# Fitting a minibinder to a CBS domain protein

A surface that mixes hydrophobic patches with charges of both signs poses a chemical problem: a binder must cover the oily parts without leaving charged groups buried and unpaired. Here that surface belongs to a putative signal transduction protein with a CBS domain, from Eubacteriales.

Target sequence: MKVKEIMTKNIAYLNPMSTVVEAAQLMQKHNVGAIPVCDQSGVIGLVTDRDIVVRNIAHGKSPNDTPVKDVMTSQVTTISPETDVDDATKIMSQNQVRRLPVVENNMLVGILSLGDMAADSRFDTEASKALAEISIPAKPEKMPKK

Starting minibinder, 79 residues: DDDFDDFIRVFIFLFRSFAKRLIKALNGDFDDDDDYYYYDDDAEYYAERLNLLKKAFEKYMRKRKEEEEERRRRKRRRQ

Structure prediction before any mutation:
């Protein structure tokens, strides 16, 4: 089973000069906590609601005057549409994330989430494995390796 | 004021989002996948973020009040 078969293809994204206000509006509209940031070279980052709290609001900066490039997470783990879903769940667990941007030729082509796997009954076991690894009490002993 | 409205809009969105997640975490609901990350203790994390948002709001309102008072002083001195 390939990521392209279950990924979300209708993707909201931002350019790096989009404002924090625009990011929050997209997050609210799509009920997501993260929006990919793309330019001509492809996916360059991901802005999260956590980023906005920590890097914008907490510093008293104006959301309307702050471009997302100044608050985004620039080290983003991505996967290919040809990636096996089993491998994608391992990557989610290893990186402690619930979503992975799907990239082909440096272009954003989709997003895979734990919700996409849970909605497909063939992957209930894979979603359960990813949730179990994310939630396992032994994670604190392995967290310092990151 | 457009800056104030934008700040308030973003603040309310963040506060409601993290408050919803805190309530779900306290109730043992684990299927909220709108967050990009996962945490060792979701309830503790979201409670800390809500407190950070509260402090940021108070700091913003204090700064805004100080800027309004400075503008009033400048107007009086133009006479």
């Amino acid at each position: 089973m390939k990521v392209k078969e279950i990924m979300t293809k209708n993707i909201a994204y931002l350019n790096p000069m989009s404002t924090v206000v625009e990011a929050a509006q997209l997050m609210q509209k799509h009920n997501v906590g993260a929006i990919p940031v793309c330019d001509q070279s492809g996916v360059i980052g991901l802005v999260t609601d956590r980023d906005i709290v920590v890097r914008n609001i907490a510093h008293g900066k104006s959301p309307n005057d702050t471009p997302v490039k100044d608050v985004m997470t620039s080290q983003v783990t991505t996967i290919s549409p040809e990636t096996d879903v089993d491998d994608a769940t391992k990557i989610m667990s290893q990186n402690q994330v619930r979503r992975l941007p799907v990239v082909e030729n440096n272009m954003l082509v989709g997003i895979l989430s734990l919700g996409d796997m849970a909605a497909d009954s063939r992957f209930d076991t894979e979603a359960s494995k990813a949730l179990a690894e994310i939630s396992i009490p032994a994670k604190p002993e392995k967290m310092p390796k990151k | 004021d457009d800056d104030f409205d934008d700040f308030i809009r973003v603040f309310i969105f963040l506060f409601r989002s993290f408050a919803k997640r805190l309530i779900k975490a306290l109730n043992g609901d684990f299927d909220d996948d709108d967050d990009y990350y996962y945490y060792d203790d979701d309830a503790e994390y979201y409670a800390e973020r809500l407190n950070l948002l509260k402090k940021a709001f108070e700091k913003y309102m204090r700064k805004r009040k100080e800027e309004e008072e400075e503008r009033r002083r400048r107007k009086r001195r133009r006479q």

All structures and binding effects described here are computed predictions, not laboratory measurements. Each trial makes substitutions in the template, meaning the best binder design so far.

## Trial 1: Y37E/Y38R

Problem: Does Y37E/Y38R, in the binder's loop, undermine what the template already does well?

Solution: Yes, predicted binding falls sharply. In the template, Y37 lies against target R50 and V97, Y38 meets target Q96, R98 and I134, and both make backbone hydrogen bonds. The variant has no reliable modelled placement. Charged side chains may replace this aromatic packing poorly, but neither substitution can be blamed alone. Both are dropped.

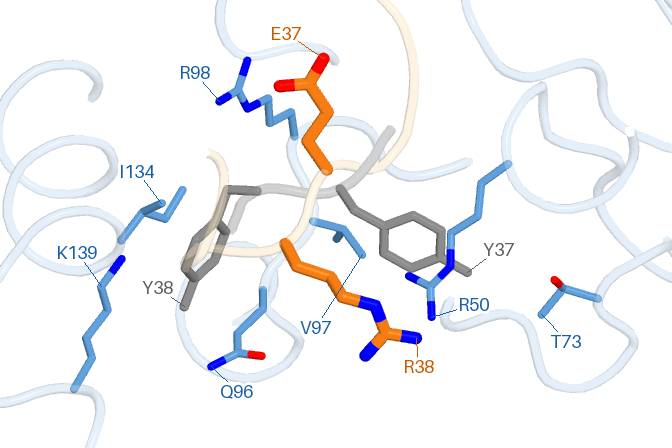
Y37E/Y38R laid onto the earlier pose near target R50, Q96, V97 and R98, with old side chains gray, new ones orange and target residues blue. Each close-up shows one of several predicted models, with close polar atoms joined by dashes; the text counts only contacts that most of the models share.

## Trial 2: L53V

Problem: Suppose helix 2 carries L53V. Would the design become a poorer binder?

Solution: Yes, a poorer one is predicted. Either side chain touches target V53, but the neighbors rearrange: binder F7 and V10 lose target I57, while binder L14 gains it. The shorter, branched valine may support this hydrophobic cluster less well. Leucine stays.

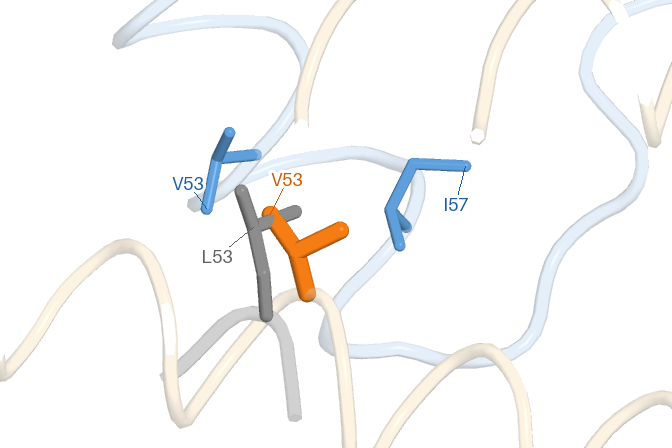
Binder L53V beside target V53 and I57.

## Trial 3: R21K

Problem: Does R21K, in helix 1, weaken or strengthen the binder's grip?

Solution: It weakens the predicted grip. Lysine keeps the salt bridge to target D49, so charge alone seems insufficient, and arginine's broader hydrogen-bonding group may fit better. Elsewhere, target R98 loses a backbone hydrogen bond with binder Y37 and gains a salt bridge with binder D41. Arginine stays.

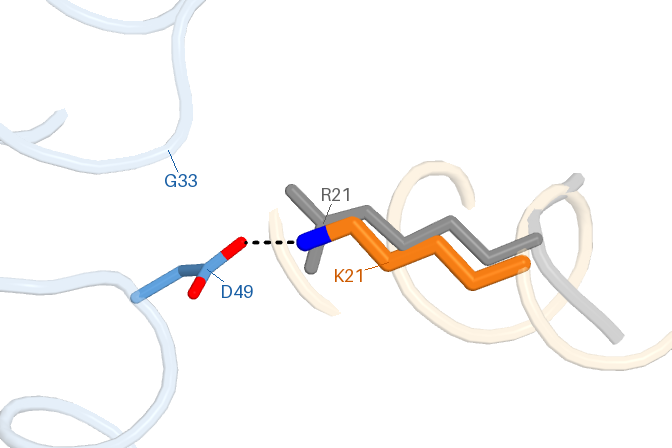
R21K near target G33 and D49.

## Trial 4: R49M

Problem: Relative to the template, is the R49M variant a tighter or a looser binder?

Solution: Tighter, by prediction. In helix 2, binder R49 touches target V54 but puts positive charge near target R50. Methionine rests against target R50, V53 and V54, probably relieving repulsion while adding nonpolar packing. Although binder L52 loses touch with target A58, R49M enters the template.

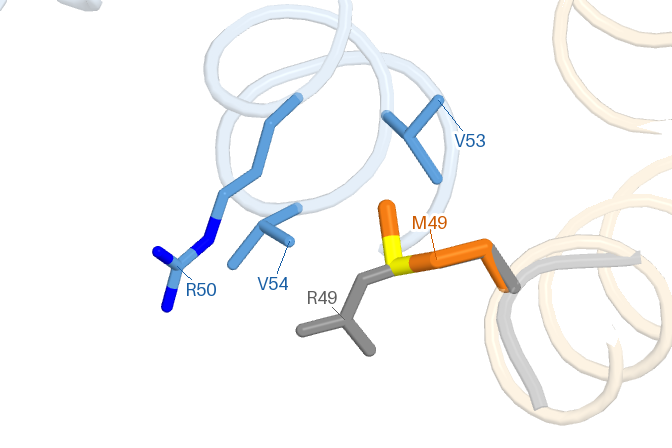
R49M beside target R50, V53 and V54.

## Trial 5: R21Y/D33G

Problem: In which direction, if any, does R21Y/D33G move binding?

Solution: Downward: computed binding deteriorates. Tyrosine trades the salt bridge with target D49 for a hydrogen bond, and glycine in the loop loses the backbone hydrogen bond to target R99. The binder shifts, and its D34 leaves target V32 and G33. Lost charge pairing or a floppier loop could be responsible. Neither substitution is kept.

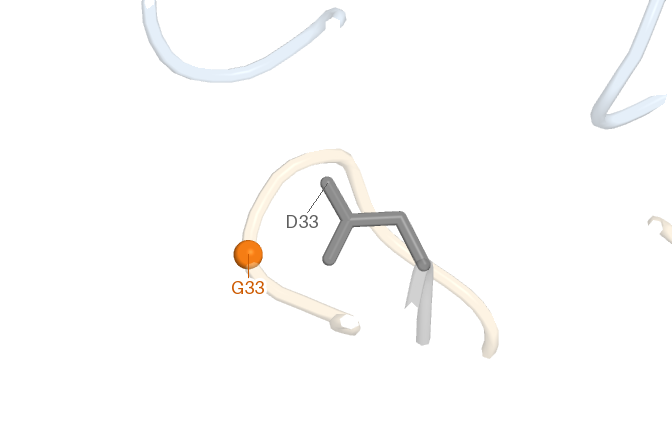
D33G, with the old binder laid onto the new pose.

## Trial 6: Y38W/Y45W

Problem: Would Y38W/Y45W compromise the binder's hold?

Solution: Unlikely; the predicted hold stays about the same. In the loop, W38 keeps target Q96 and R98, adds target S93 and I134, and makes a backbone hydrogen bond with Q96. In helix 2, W45 still touches target R50 but loses tyrosine's hydrogen bond to it. Gains and losses may cancel, and the template stands.

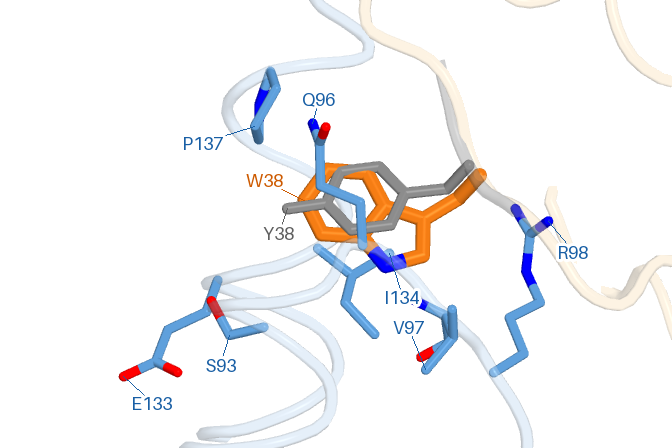
Y38W among target S93, Q96, R98 and I134.

## Trial 7: D34S

Problem: Does the loop substitution D34S undermine the template's binding?

Solution: No, it is predicted to keep pace. Serine gives up contact with target V32 but preserves the hydrogen bond to target G33, which joins backbone atoms and so need not depend on aspartate. D34S is not adopted.

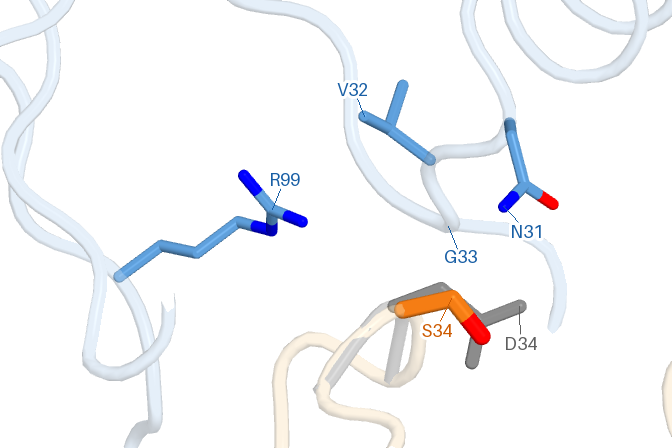
D34S near target V32, G33 and R99.

## Trial 8: E44D

Problem: Suppose E44D is present in helix 2. Would binding suffer?

Solution: No, it is expected to be about as good as before. Neither acidic residue holds a lasting contact with the target, which probably makes the shortening harmless. The template keeps E44.

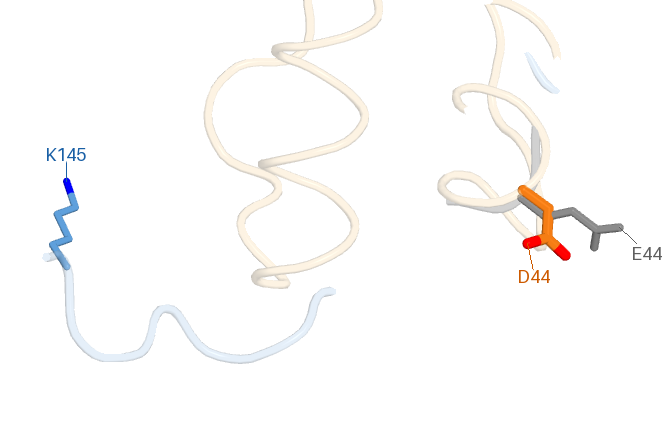
E44D with target K145.

## Trial 9: D40S

Problem: Does D40S weaken or strengthen the grip?

Solution: Neither; the modelled grip is essentially unchanged. Both loop residues merely graze target P140. Binder Y39 gains a hydrogen bond to target R50 without evident benefit, and D40 stays.

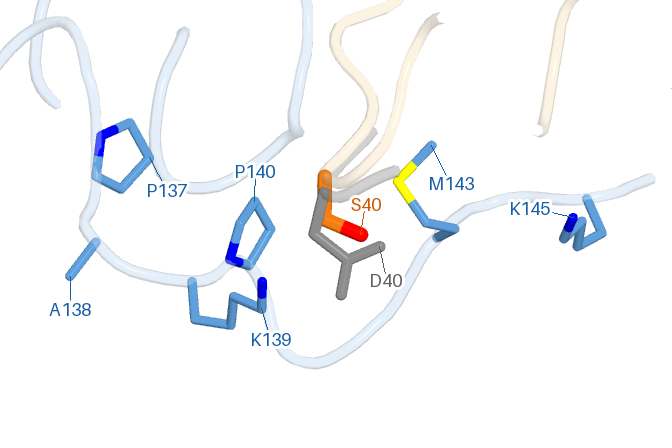
D40S near target K139, P140 and K145.

## Trial 10: D3E/F30H

Problem: Is the D3E/F30H variant tighter or looser than the template?

Solution: Neither; predicted affinity roughly matches. In helix 1, D3 brushes target N64, whereas E3 sits near the similarly charged target D65. In the loop, F30 has no lasting contact and H30 only skims target R98. Both positions seem peripheral, and the pair is set aside.

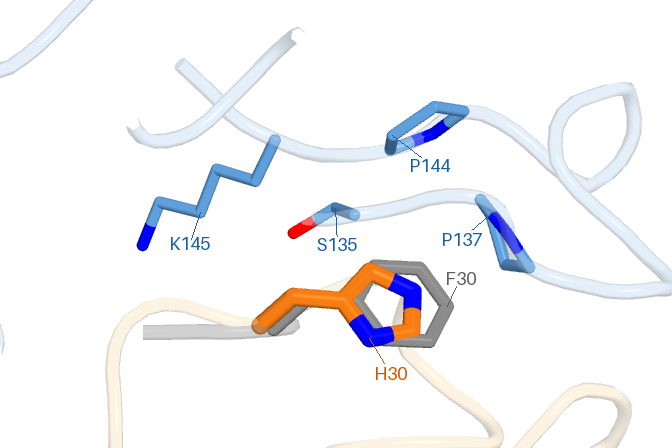
F30H with target S135, P137, P144 and K145.

## Trial 11: Y36D

Problem: Which way, if at all, does binding move with Y36D in the loop?

Solution: Upward: predicted binding improves. Y36 nestles among target A34, L46, T48, V97 and R99, with a backbone hydrogen bond to target R98. Aspartate gives up that packing and approaches the negative target D49, so its own contacts do not explain the gain.

The pose shifts, however. Binder D35 takes over from D34 at target V32 and G33, while binder D34 meets target R98. This suggests that the loop slides by one residue into a better overall fit. Y36D joins R49M in the template.

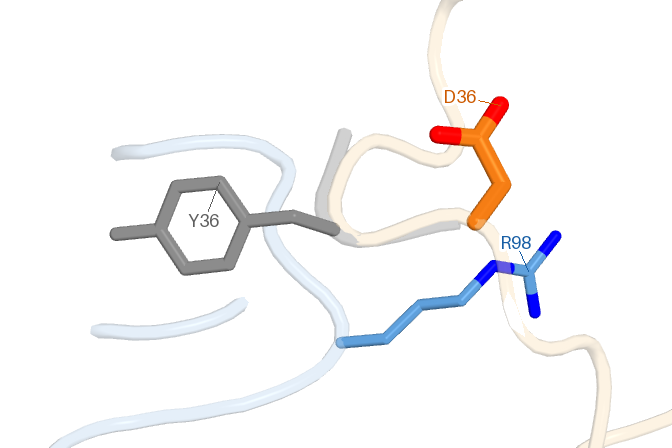
Y36D near target R98, with the old binder laid onto the new pose.

## Trial 12: D3E/D6L

Problem: Is D3E/D6L, in helix 1, likely to compromise the hold?

Solution: No, the computed hold stays much the same. Binder residue 3 remains an acid near target D65, and leucine touches target V21 and N64 just as aspartate does. Extra hydrophobicity brings no apparent reward in this pairing, which is not kept.

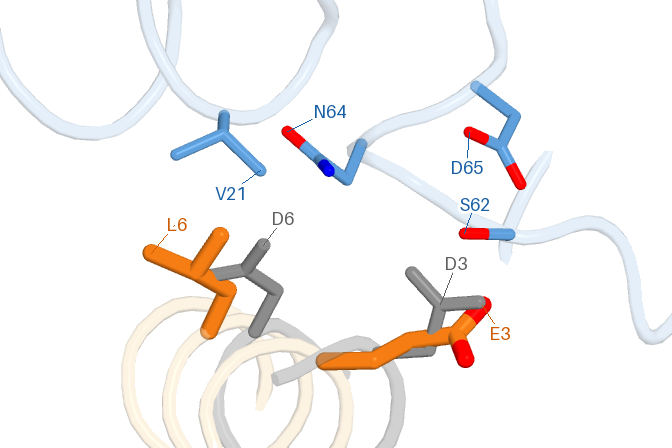
D3E/D6L near target V21, S62, N64 and D65.

## Trial 13: Y60F

Problem: Does Y60F undermine what the template achieves?

Solution: No, predicted binding keeps pace. Neither ring at this helix 2 position steadily engages the target, so the hydroxyl appears dispensable for binding. The template retains Y60.

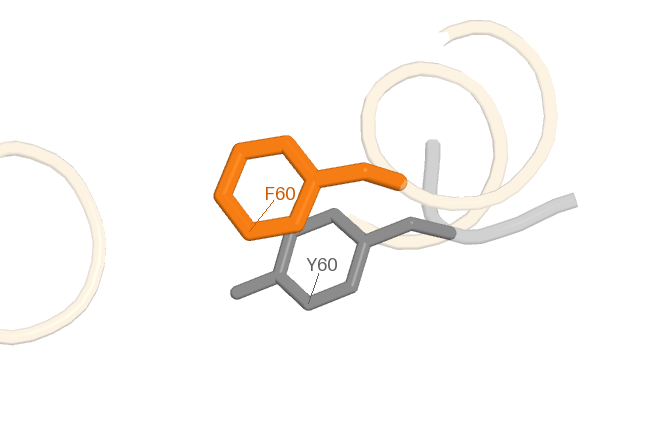
Y60F, with no target residue close enough to draw.

## Trial 14: N27S

Problem: Suppose helix 1 carries N27S. Would this make a poorer binder?

Solution: No, about as good a binder is predicted. Asparagine and serine both lack a stable partner on the target, so there is probably little to gain or lose. N27 stays.

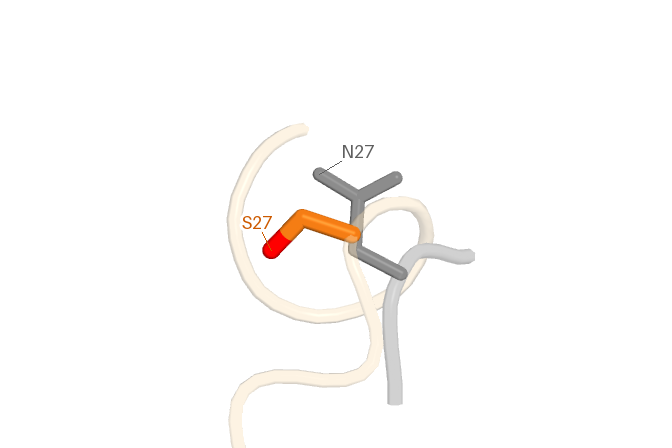
The binder around N27S, with no target residue in view.

## Trial 15: D6N/Y45D

Problem: Does D6N/Y45D weaken or strengthen the grip on the target?

Solution: It strengthens the predicted grip. Binder N6 keeps aspartate's contacts with target V21 and N64 while shedding its charge. Binder residue 45 exchanges packing and a hydrogen bond at target R50 for packing and a salt bridge at target K142. Binder D3 also gains a hydrogen bond to target S62, and binder Y39 reaches target L114. The new charge pair plausibly helps, but neither substitution is tested alone. Both enter the template.

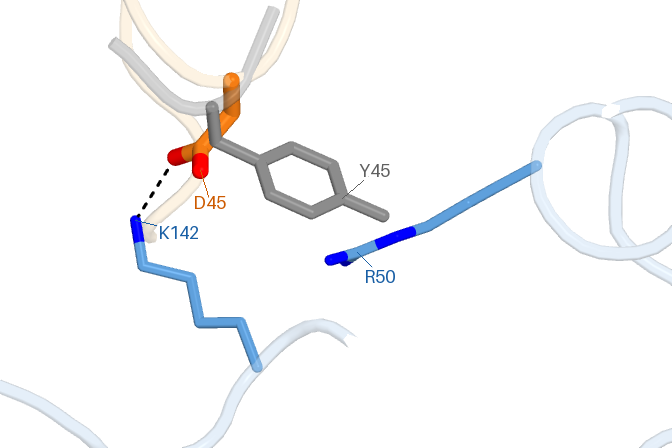
Y45D with target R50 and K142.

## Trial 16: Y39V

Problem: Compared with the template, does the Y39V variant bind more tightly or more loosely?

Solution: Neither; modelled affinity is about equal. Valine loses target L114 but keeps the loop's contacts with target Q96, V97, R98 and I134, including the backbone hydrogen bond to Q96. A smaller hydrophobic residue apparently suffices, though the template keeps Y39.

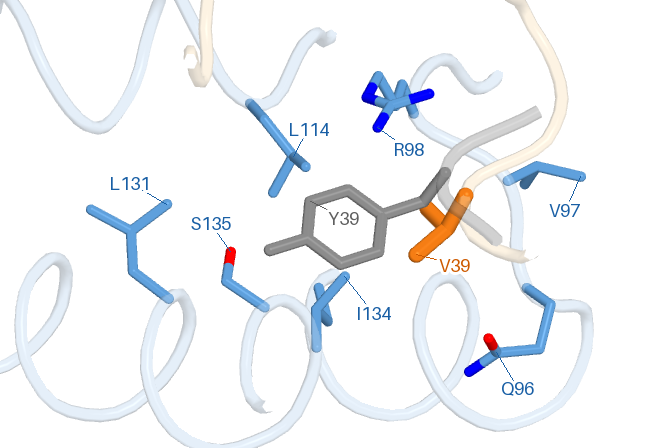
Y39V among target Q96, V97, R98, L114 and I134.

## Trial 17: V10A/A56L

Problem: What is the direction of any change in binding with V10A/A56L?

Solution: Steeply downward, by prediction. In the template, V10 in helix 1 fits against target V21, A24 and P63, and A56 in helix 2 meets target I57. The variant cannot be placed reliably. Alanine may leave a gap, or leucine may crowd a snug spot, but the effects cannot be separated. Both are dropped.

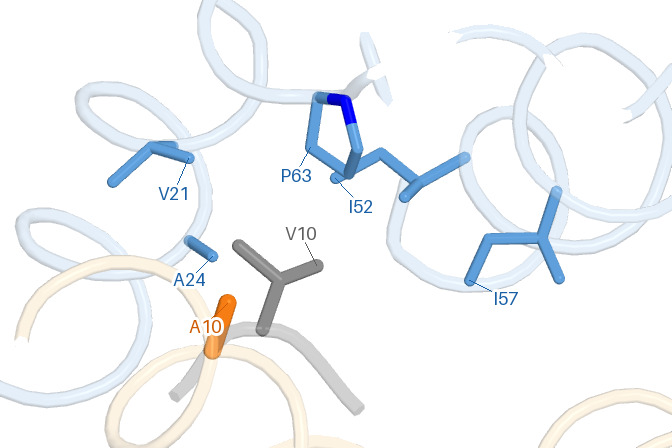
V10A near target V21, A24, I57 and P63.

## What this target wants from a binder

The best design carries D6N/Y36D/Y45D/R49M. It is predicted to bind far better than the starting design, with a confidently modelled interface.

Final sequence: DDDFDNFIRVFIFLFRSFAKRLIKALNGDFDDDDDDYYYDDDAEDYAEMLNLLKKAFEKYMRKRKEEEEERRRRKRRRQ

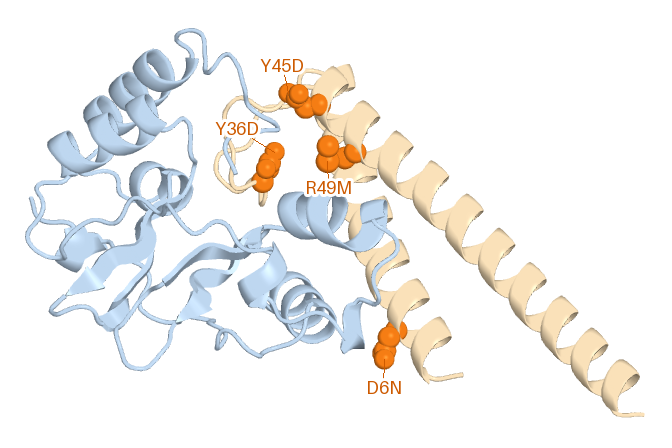
The final complex, with the target pale blue, the binder pale orange and side chains that differ from the start as orange spheres.

The predictions favor a hydrophobic face spanning both binder helices. F7, V10, F13, L14 and F18 in helix 1, with M49, L52, L53 and A56 in helix 2, cover the target around V21, A24, V53 and I57. Methionine fares better than arginine at binder position 49, and leucine better than valine at 53. Beside this face, the favored design pairs opposite charges: binder R21 with target D49, binder D34 with target R98, and binder D45 with target K142.

In the loop, the predictions favor aspartate at binder position 36 and backbone hydrogen bonds to target G33, Q96 and R98. Binder Y37 now fills the site at target A34, L46, T48, V97 and R99 where Y36 starts out, so that site still holds an aromatic ring. Binder position 39 accepts tyrosine or valine.

The changes to avoid, by prediction, are placing charges at both binder positions 37 and 38, replacing binder R21 even with lysine, restoring arginine at binder position 49 beside target R50, and shrinking binder V10 while enlarging A56.